# Substitutions at the interface of a minibinder and a secondary thiamine-phosphate synthase enzyme

An arginine on a helix of the target, a eukaryotic secondary thiamine-phosphate synthase enzyme, meets a strand and two loops of a 92-residue minibinder. Every structure and binding outcome described here comes from computation, not from experiment.

Target sequence: MQLELETKPGIHIVDITPQARGLQAARLGVAEGFVNILSRHTTTAIAINECEARLLDDIRQFLRKLAPPNEPYLHNDLQYREAPPDWPGGWEAAAQEPENAHSHLLSMVLGNSETVPITGGRLALGTWQSVMLVELDGARTRTVGVQVVGTQEGNS

Starting binder sequence: DLEEKIKKVFEEYIKGKSEKEFFEENSDKVYDELEKAGVFSEDNRNMDVRKYKEKLKGGKIKLIIELEIYPSKNGKKKESTKITAEKEVEED

A model of the two together, with the target as the first chain:
Amino acid sequence: MQLELETKPGIHIVDITPQARGLQAARLGVAEGFVNILSRHTTTAIAINECEARLLDDIRQFLRKLAPPNEPYLHNDLQYREAPPDWPGGWEAAAQEPENAHSHLLSMVLGNSETVPITGGRLALGTWQSVMLVELDGARTRTVGVQVVGTQEGNS
Amino acid sequence: DLEEKIKKVFEEYIKGKSEKEFFEENSDKVYDELEKAGVFSEDNRNMDVRKYKEKLKGGKIKLIIELEIYPSKNGKKKESTKITAEKEVEED
């Protein structure tokens, strides 16, 4: 199962808890197990935290301090990197891509996958826990994989 | 021209808001209005909206909204650009 999301420019934090619950509920009869949630991009993250407006602003500011976009990261030296064989526009176009090394670093620190237990047929999230997609290099179209694994109630 | 567009968005956003309304509202609305105003591009897509306050005398506060834009091209260190708007209101 998967979600497709359009993200906004900059750091964009999206509460995907309702979508995760909807996909979990679509797997009828799973009483015990887990949901794995993976963002399929190296410049995003999956996080479980409180989805409170002022905290989200603090998170954005924290991430900017942790890996500022305007530092001289080696990954941004596109002229020294091997271009993929099918890069649109060839090597010269690859050198024109936006510098996003900071986004890769933040993705590695935050992680791009989370696992949430299923207990009593429900996601075992605490009251203040939301599952969130953290866009670090927007705006883009993003794919989030959601996999439900477990046993059905009344299993023989 | 870009700076003027951003200030116009910010001035409209802050207009008529109390301290509580300013800080409780989702920042996504600010990003939506900036997008509508044509602020975002490939060269300036690394940016942050920041909201904060400064206390003033007499039970007043200054509400401040700021966009920080980080350079998105060139492997050399560059300074960010900051664009702000502010308004004095009564403290809640």
């Amino acid at each position: 199962m998967q979600l497709e999301l359009e993200t906004k420019p900059g750091i964009h934090i999206v509460d995907i808890t309702p979508q995760a619950r909807g996909l979990q509920a679509a797997r009828l009869g799973v009483a015990e197990g887990f949901v794995n949630i993976l963002s399929r991009h190296t410049t995003t993250a999956i996080a479980i935290n409180e989805c409170e407006a002022r905290l989200l602003d603090d998170i954005r500011q924290f991430l900017r301090k942790l890996a500022p976009p305007n530092e001289p990261y080696l990954h941004n030296d596109l002229q020294y990197r091997e271009a993929p064989p099918d890069w649109p526009g060839g090597w010269e176009a690859a050198a024109q891509e936006p510098e996003n090394a900071h986004s890769h670093l933040l993705s590695m620190v935050l992680g791009n996958s989370e696992t949430v237990p299923i207990t009593g047929g429900r996601l075992a999230l605490g009251t203040w826990q939301s599952v969130m997609l953290v866009e670090l290099d927007g705006a883009r179209t993003r794919t989030v994989g959601v996999q439900v694994v477990g046993t059905q109630e009344g299993n023989s | 021209d870009l700076e003027e567009k951003i200030k116009k968005v910010f001035e409209e956003y802050i207009k008529g808001k109390s301290e509580k309304e300013f800080f409780e509202e989702n920042s996504d609305k600010v990003y939506d209005e900036l997008e509508k105003a044509g602020v975002f591009s490939e060269d300036n897509r690394n940016m942050d909206v920041r909201k904060y306050k400064e206390k003033l005398k007499g039970g007043k506060i200054k509400l401040i909204i700021e966009l920080e834009i980080y350079p998105s091209k060139n492997g050399k260190k560059k300074e960010s650009t900051k664009i702000t708007a502010e308004k004095e209101v009564e403290e809640d």

That arginine, Arg64, shares its helix with target Asp57, Arg60 and Gln61, and target loops bearing Pro9, Pro69, Glu99 and Asp137 extend the site. Each candidate is made from, and compared with, the parent sequence, meaning the best design so far.

## The binder loops facing the target loops

The first candidate has tyrosine in place of Phe40, a binder loop residue resting against target Pro9. Predicted binding is essentially unchanged, and the substitution is not kept. Tyrosine covers the same proline, suggesting that either ring serves.

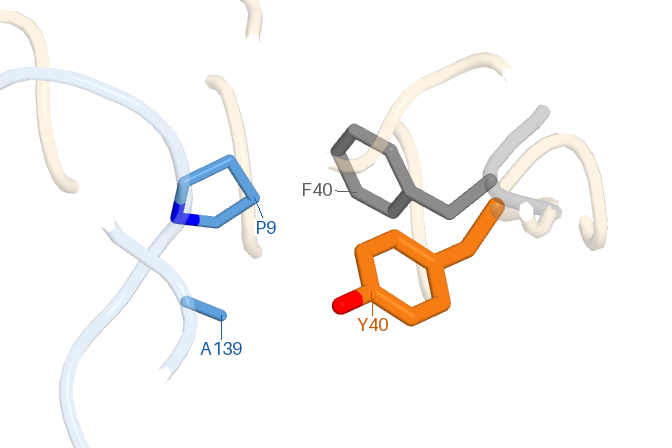
Tyrosine (orange) in place of Phe40 (gray) near target Pro9 and Ala139 (blue), with the old binder laid onto the new pose. Here and below, any dashes link polar atoms that lie close in one sampled model; the description keeps to bonds found in a majority of the models.

Leucine in place of Arg45 removes a binder loop residue that pairs with target Asp137, contacts Gly10 and Pro98, and lies near the like-charged Arg140. The candidate ranks about level and is set aside. Leucine only grazes target Pro98; relief of repulsion and new contacts elsewhere may offset the lost bonds.

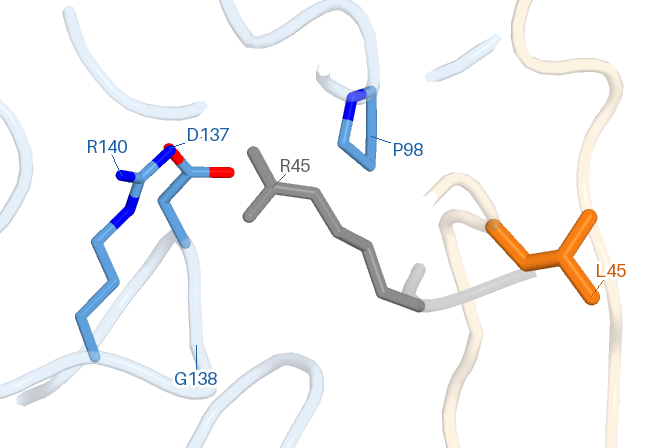
Leucine in place of Arg45, with target Pro98, Asp137, Gly138 and Arg140.

Alanine in place of Lys77 takes away a binder loop's salt bridge to target Glu71. Predicted binding is much the same, so the parent sequence stands. Alanine finds no lasting contact, which implies that the bridge contributes little.

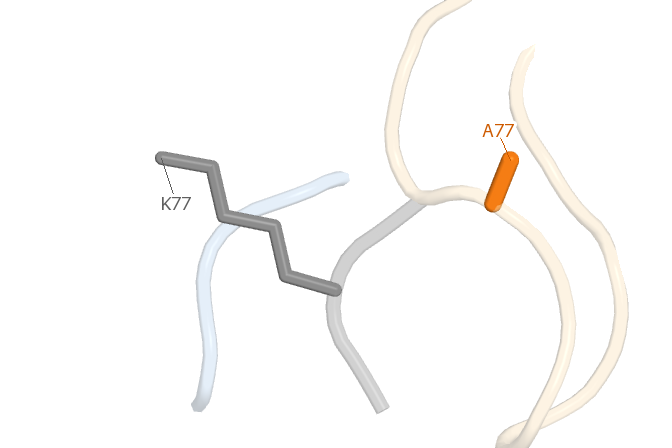
Alanine in place of Lys77, with the old binder laid onto the new pose and no target residue near enough to draw.

One candidate combines glutamate in place of Asp32, a helix residue paired with target Lys8, and lysine in place of Asn74, whose loop backbone bonds to target Glu99. It ranks much like the parent sequence and is not retained. Binder Glu32 scarcely reaches target Lys8, while binder Lys74 leans on target Glu99; neither original bond appears essential.

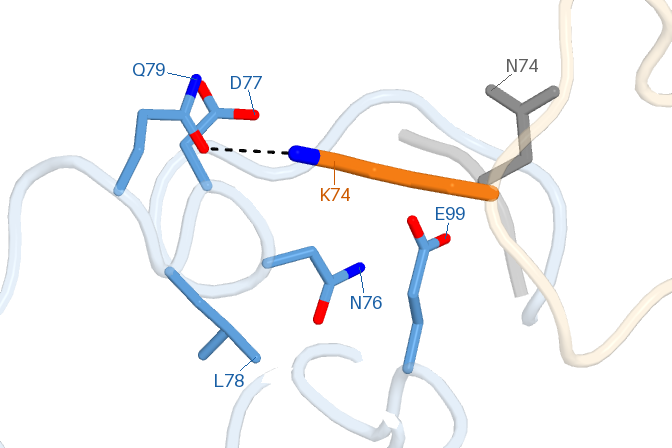
Lysine in place of Asn74, with target Asn76, Asp77, Leu78, Gln79 and Glu99.

## The target helix and its flanks

On the binder's first strand, asparagine in place of Asp48 removes a salt bridge to target Arg64. Predicted binding is stronger, and this becomes the parent sequence. Asn48 still lies against that arginine and adds a hydrogen bond to target Gln61. An amide can both donate and accept hydrogen bonds, which may suit this spot better than a charge does.

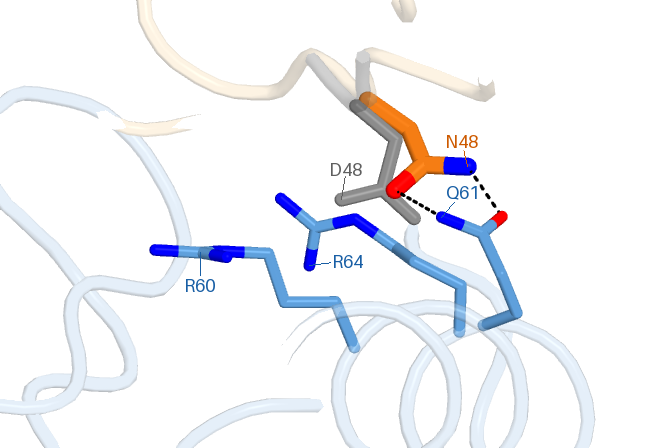
Asparagine in place of Asp48, with target Arg60, Gln61 and Arg64.

Tryptophan in place of Arg45 gives up the binder arginine's bonds to target Asp137 and its contact with Pro98. The candidate ranks far worse and is dropped. The ring merely brushes target Pro9, Gly10 and Gly138, and binder Phe23, Tyr31 and Asn46 lose contacts. Since leucine is tolerated here, rigid bulk is a likelier cause than lost charge.

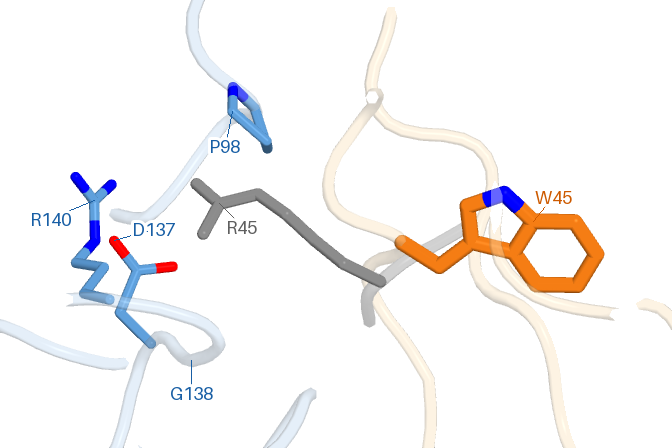
Tryptophan in place of Arg45, with target Pro98, Asp137, Gly138 and Arg140.

Aspartate in place of Val49 alters a binder strand residue whose backbone bonds to target Gln61. Predicted binding is sharply reduced, and valine stays. The complex cannot be modelled reliably, so no contacts explain the result, although aspartate generally supports a strand less well than valine.

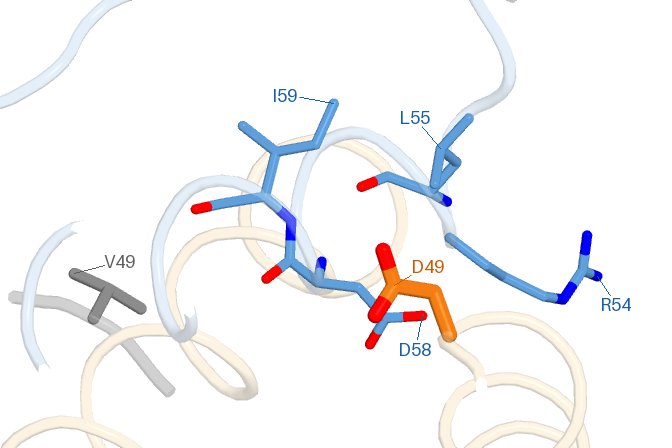
Aspartate in place of Val49, laid onto the earlier design's pose, with target Arg54, Leu55, Asp58 and Ile59.

In the binder's second helix, valine in place of Phe23 shrinks a residue whose backbone bonds to target Arg54. Predicted binding hardly moves, and the parent sequence is retained. Valine only skims that arginine, but a new hydrogen bond from binder Asn26 to the backbone of target Ala53 may compensate.

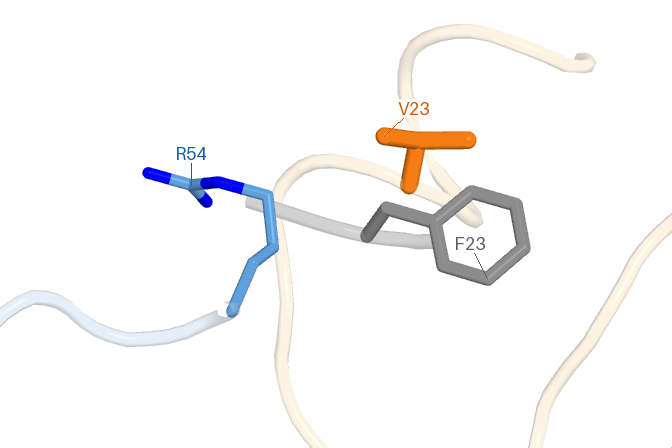
Valine in place of Phe23, with target Arg54.

Two binder helices change together, with lysine in place of Glu24, which lightly touches target Ala53 and Arg54, and lysine in place of Tyr31, which rests on target Arg60. The pair is predicted to diminish binding and is discarded. Lys24 grazes target Ala53, Lys31 bonds to the target backbone at Pro9 and Ile11, and binder Val49 loses its bond to target Gln61. Lost ring packing or added positive charge near arginines could be responsible, but the substitutions are not tested separately.

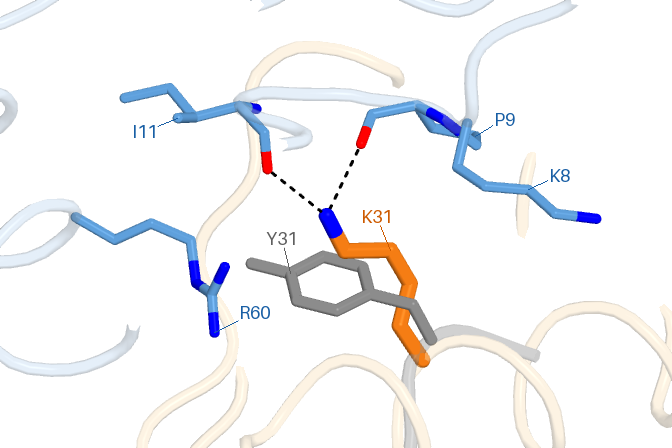
Lysine in place of Tyr31, with target Lys8, Pro9, Ile11 and Arg60.

## The junction of binder loop and strand

Proline in place of Met47 changes a binder loop residue that lies against target Pro9 and Gly10 and bonds through its backbone to target Arg64. The candidate ranks better and is carried forward. Proline preserves these contacts, and binder Asp28 now meets target Lys8. The ring plausibly holds the loop in a shape that fits the target.

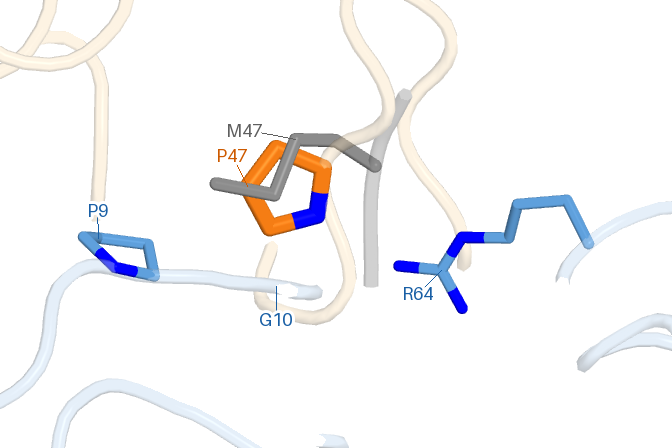
Proline in place of Met47, with target Pro9, Gly10 and Arg64.

Glycine in place of Pro47 removes that ring from beside target Pro9 and Gly10. Predicted binding is much weaker, so proline remains. Glycine has only a glancing contact with target Arg64, and binder Asn48 and Val49 both lose their bonds to target Gln61. Lost packing and a looser backbone probably unsettle the adjoining strand.

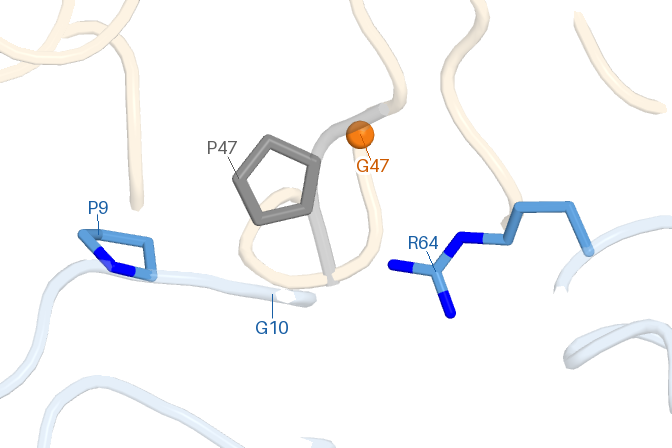
Glycine in place of Pro47, with target Pro9, Gly10 and Arg64.

Aspartate in place of Asn48 restores the starting residue where the binder's amide bonds to target Gln61 and touches Arg64. This candidate ranks far worse and is not kept. Aspartate still touches the arginine, but forms neither the hydrogen bond nor its original salt bridge, supporting the inference that the amide matters.

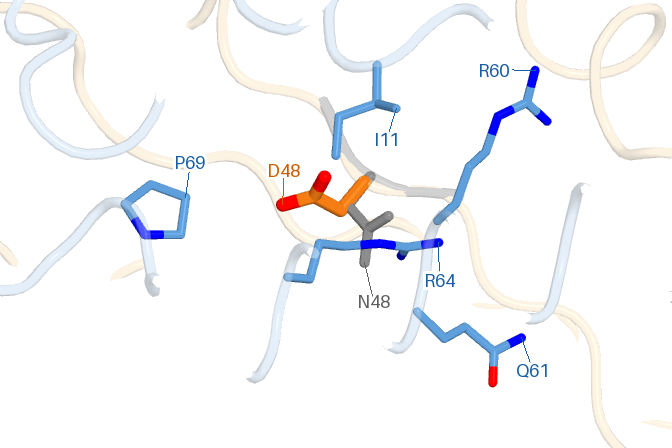
Aspartate in place of Asn48, with target Arg60, Gln61 and Arg64 among the residues drawn.

The next candidate has tyrosine in place of Asn46, whose backbone bonds to target Arg64, and glycine in place of Asn74, which here only brushes target Glu99. Predicted binding is improved, and both loop substitutions enter the parent sequence. Tyr46 nestles against target Pro69, Asn100, His102 and Asp137 and hydrogen-bonds to the aspartate, while the Gly74 backbone bonds to target Glu99. Binder Pro47 loses its bond to target Arg64. The ring's broad contact is a plausible cause of the gain, though neither substitution can be credited alone.

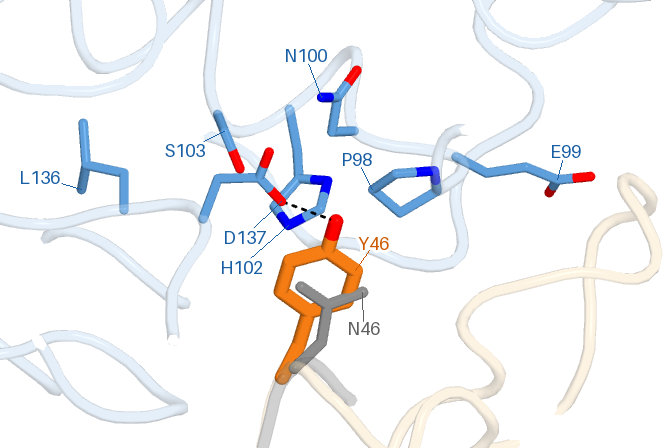
Tyrosine in place of Asn46, with target residues including Asn100, His102 and Asp137.

## The polar face from target Asp57 to Arg64

Glutamine in place of Ser27 comes with tyrosine in place of Lys77. The serine, in the binder's third helix, bonds to target Asp57 through backbone and side chain, while the lysine now has no stable partner. Predicted binding is greatly reduced, and neither is retained. Gln27 still bonds to target Asp57 and Tyr77 finds no steady contact, but binder Asn26 loses its hold on target Ala53, Leu56 and Arg60. The longer side chain at position 27 may push its neighbour away.

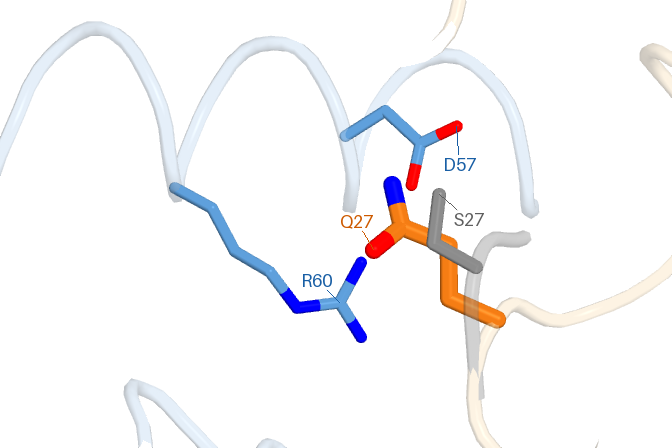
Glutamine in place of Ser27, with target Asp57 and Arg60.

Glutamate in place of Ser27, on its own, replaces the same hydroxyl partner of target Asp57. The candidate ranks far worse, leaving serine in place. Glu27 forms a salt bridge with target Arg60 but sits near the negative Asp57, and binder Asn26 sheds the same contacts. Repulsion may contribute, though length is what glutamate and glutamine share.

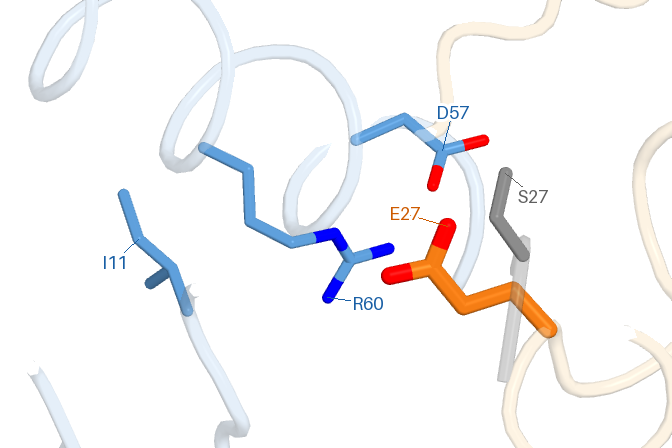
Glutamate in place of Ser27, with target Ile11, Asp57 and Arg60.

With glutamate in place of Asn48, a longer, charged side chain replaces the binder amide that engages target Gln61 and Arg64. Predicted binding is far weaker, and the substitution is dropped. Glutamate touches both without the hydrogen bond to Gln61; binder Val49 loses its own bond there, and binder Asn26 parts from target Leu56 and Arg60. Nearby arginines do not seem to make an acid favorable here.

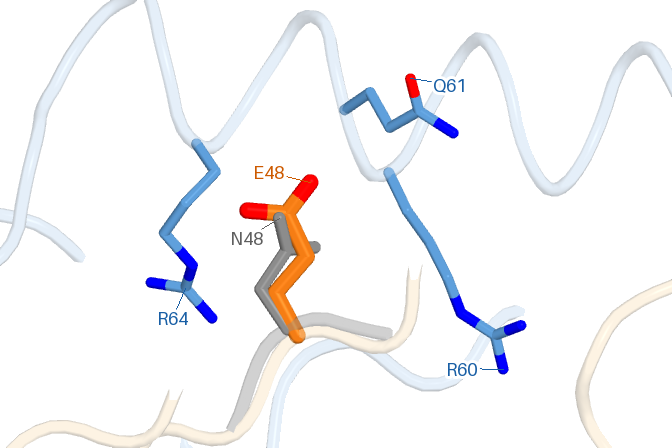
Glutamate in place of Asn48, with target Arg60, Gln61 and Arg64.

Methionine in place of Asn48 exchanges that partner of target Gln61 for a nonpolar chain. This candidate ranks worse, so asparagine stays. Methionine spreads over target Arg60, Gln61 and Arg64, while binder Asn26 and Val49 suffer the same losses as with glutamate. Packing apparently cannot replace the hydrogen bonds, although it costs less than an acid does.

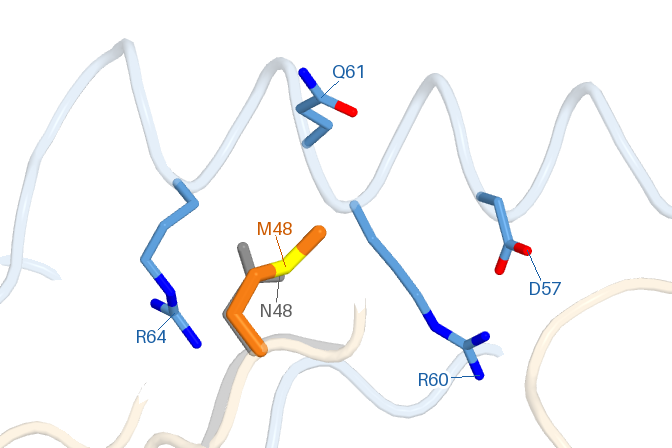
Methionine in place of Asn48, with target Asp57, Arg60, Gln61 and Arg64.

## The surface around target His102

Arginine in place of Tyr46 removes the binder ring from target Pro69, Asn100, His102 and Asp137, while leucine in place of Lys73 removes a bond to the backbone of target Gln96. Together they are predicted to diminish binding substantially and are not kept. Arg46 touches target His102 and bonds to the target backbone at Pro69 and Glu99; Leu73 meets target Asn70 and makes a backbone bond to Glu99. Binder Ser72 loses its own bond to that glutamate. Lost aromatic packing may explain the drop, but the two effects cannot be separated.

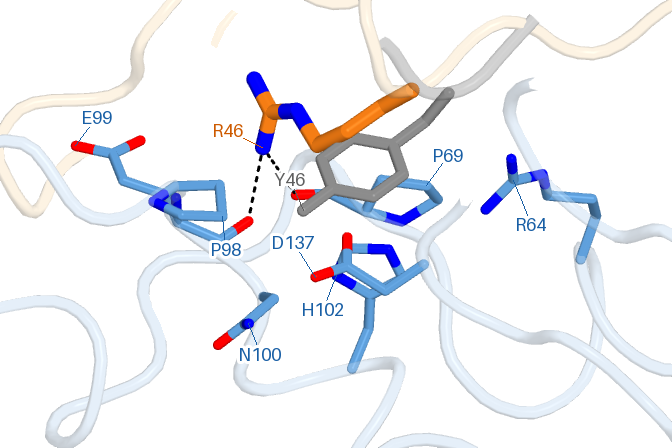
Arginine in place of Tyr46, with target residues including Pro69, Glu99, His102 and Asp137.

## The whole interface

The best design has tyrosine in place of Asn46, proline in place of Met47, asparagine in place of Asp48 and glycine in place of Asn74. It ranks far better than the starting binder, and its interface is modelled with confidence.

Final binder sequence: DLEEKIKKVFEEYIKGKSEKEFFEENSDKVYDELEKAGVFSEDNRYPNVRKYKEKLKGGKIKLIIELEIYPSKGGKKKESTKITAEKEVEED

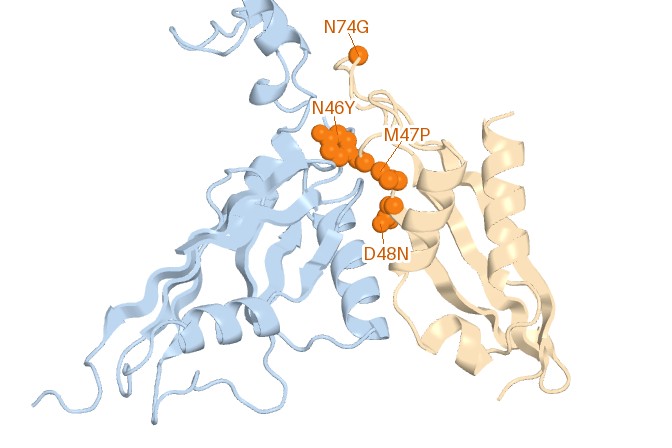
The final complex, with the target pale blue, the binder pale orange and side chains that differ from the start as orange spheres.

The predictions favor an interface carried by binder positions 46 to 49 and by Ser27. Position 46 suits a tyrosine reaching target His102 and Asp137, although the evidence comes only from paired substitutions, including the one that introduces Gly74. Position 47 favors a rigid proline against target Pro9 and Gly10, position 48 a short, neutral amide bonded to target Gln61, and position 49 a strand-forming valine. At position 27, a small hydroxyl side chain engages target Asp57 and appears to keep binder Asn26 close to the target helix.

Binder positions 23, 32, 40 and 74 tolerate the substitutions tried, as do position 45 with leucine and position 77 with alanine. The predictions disfavor long side chains at 27 and 48, acids at 48 and 49, glycine at 47 and tryptophan at 45. Despite the target helix's arginines, they reward close fit and well-placed hydrogen bonds more than added negative charge.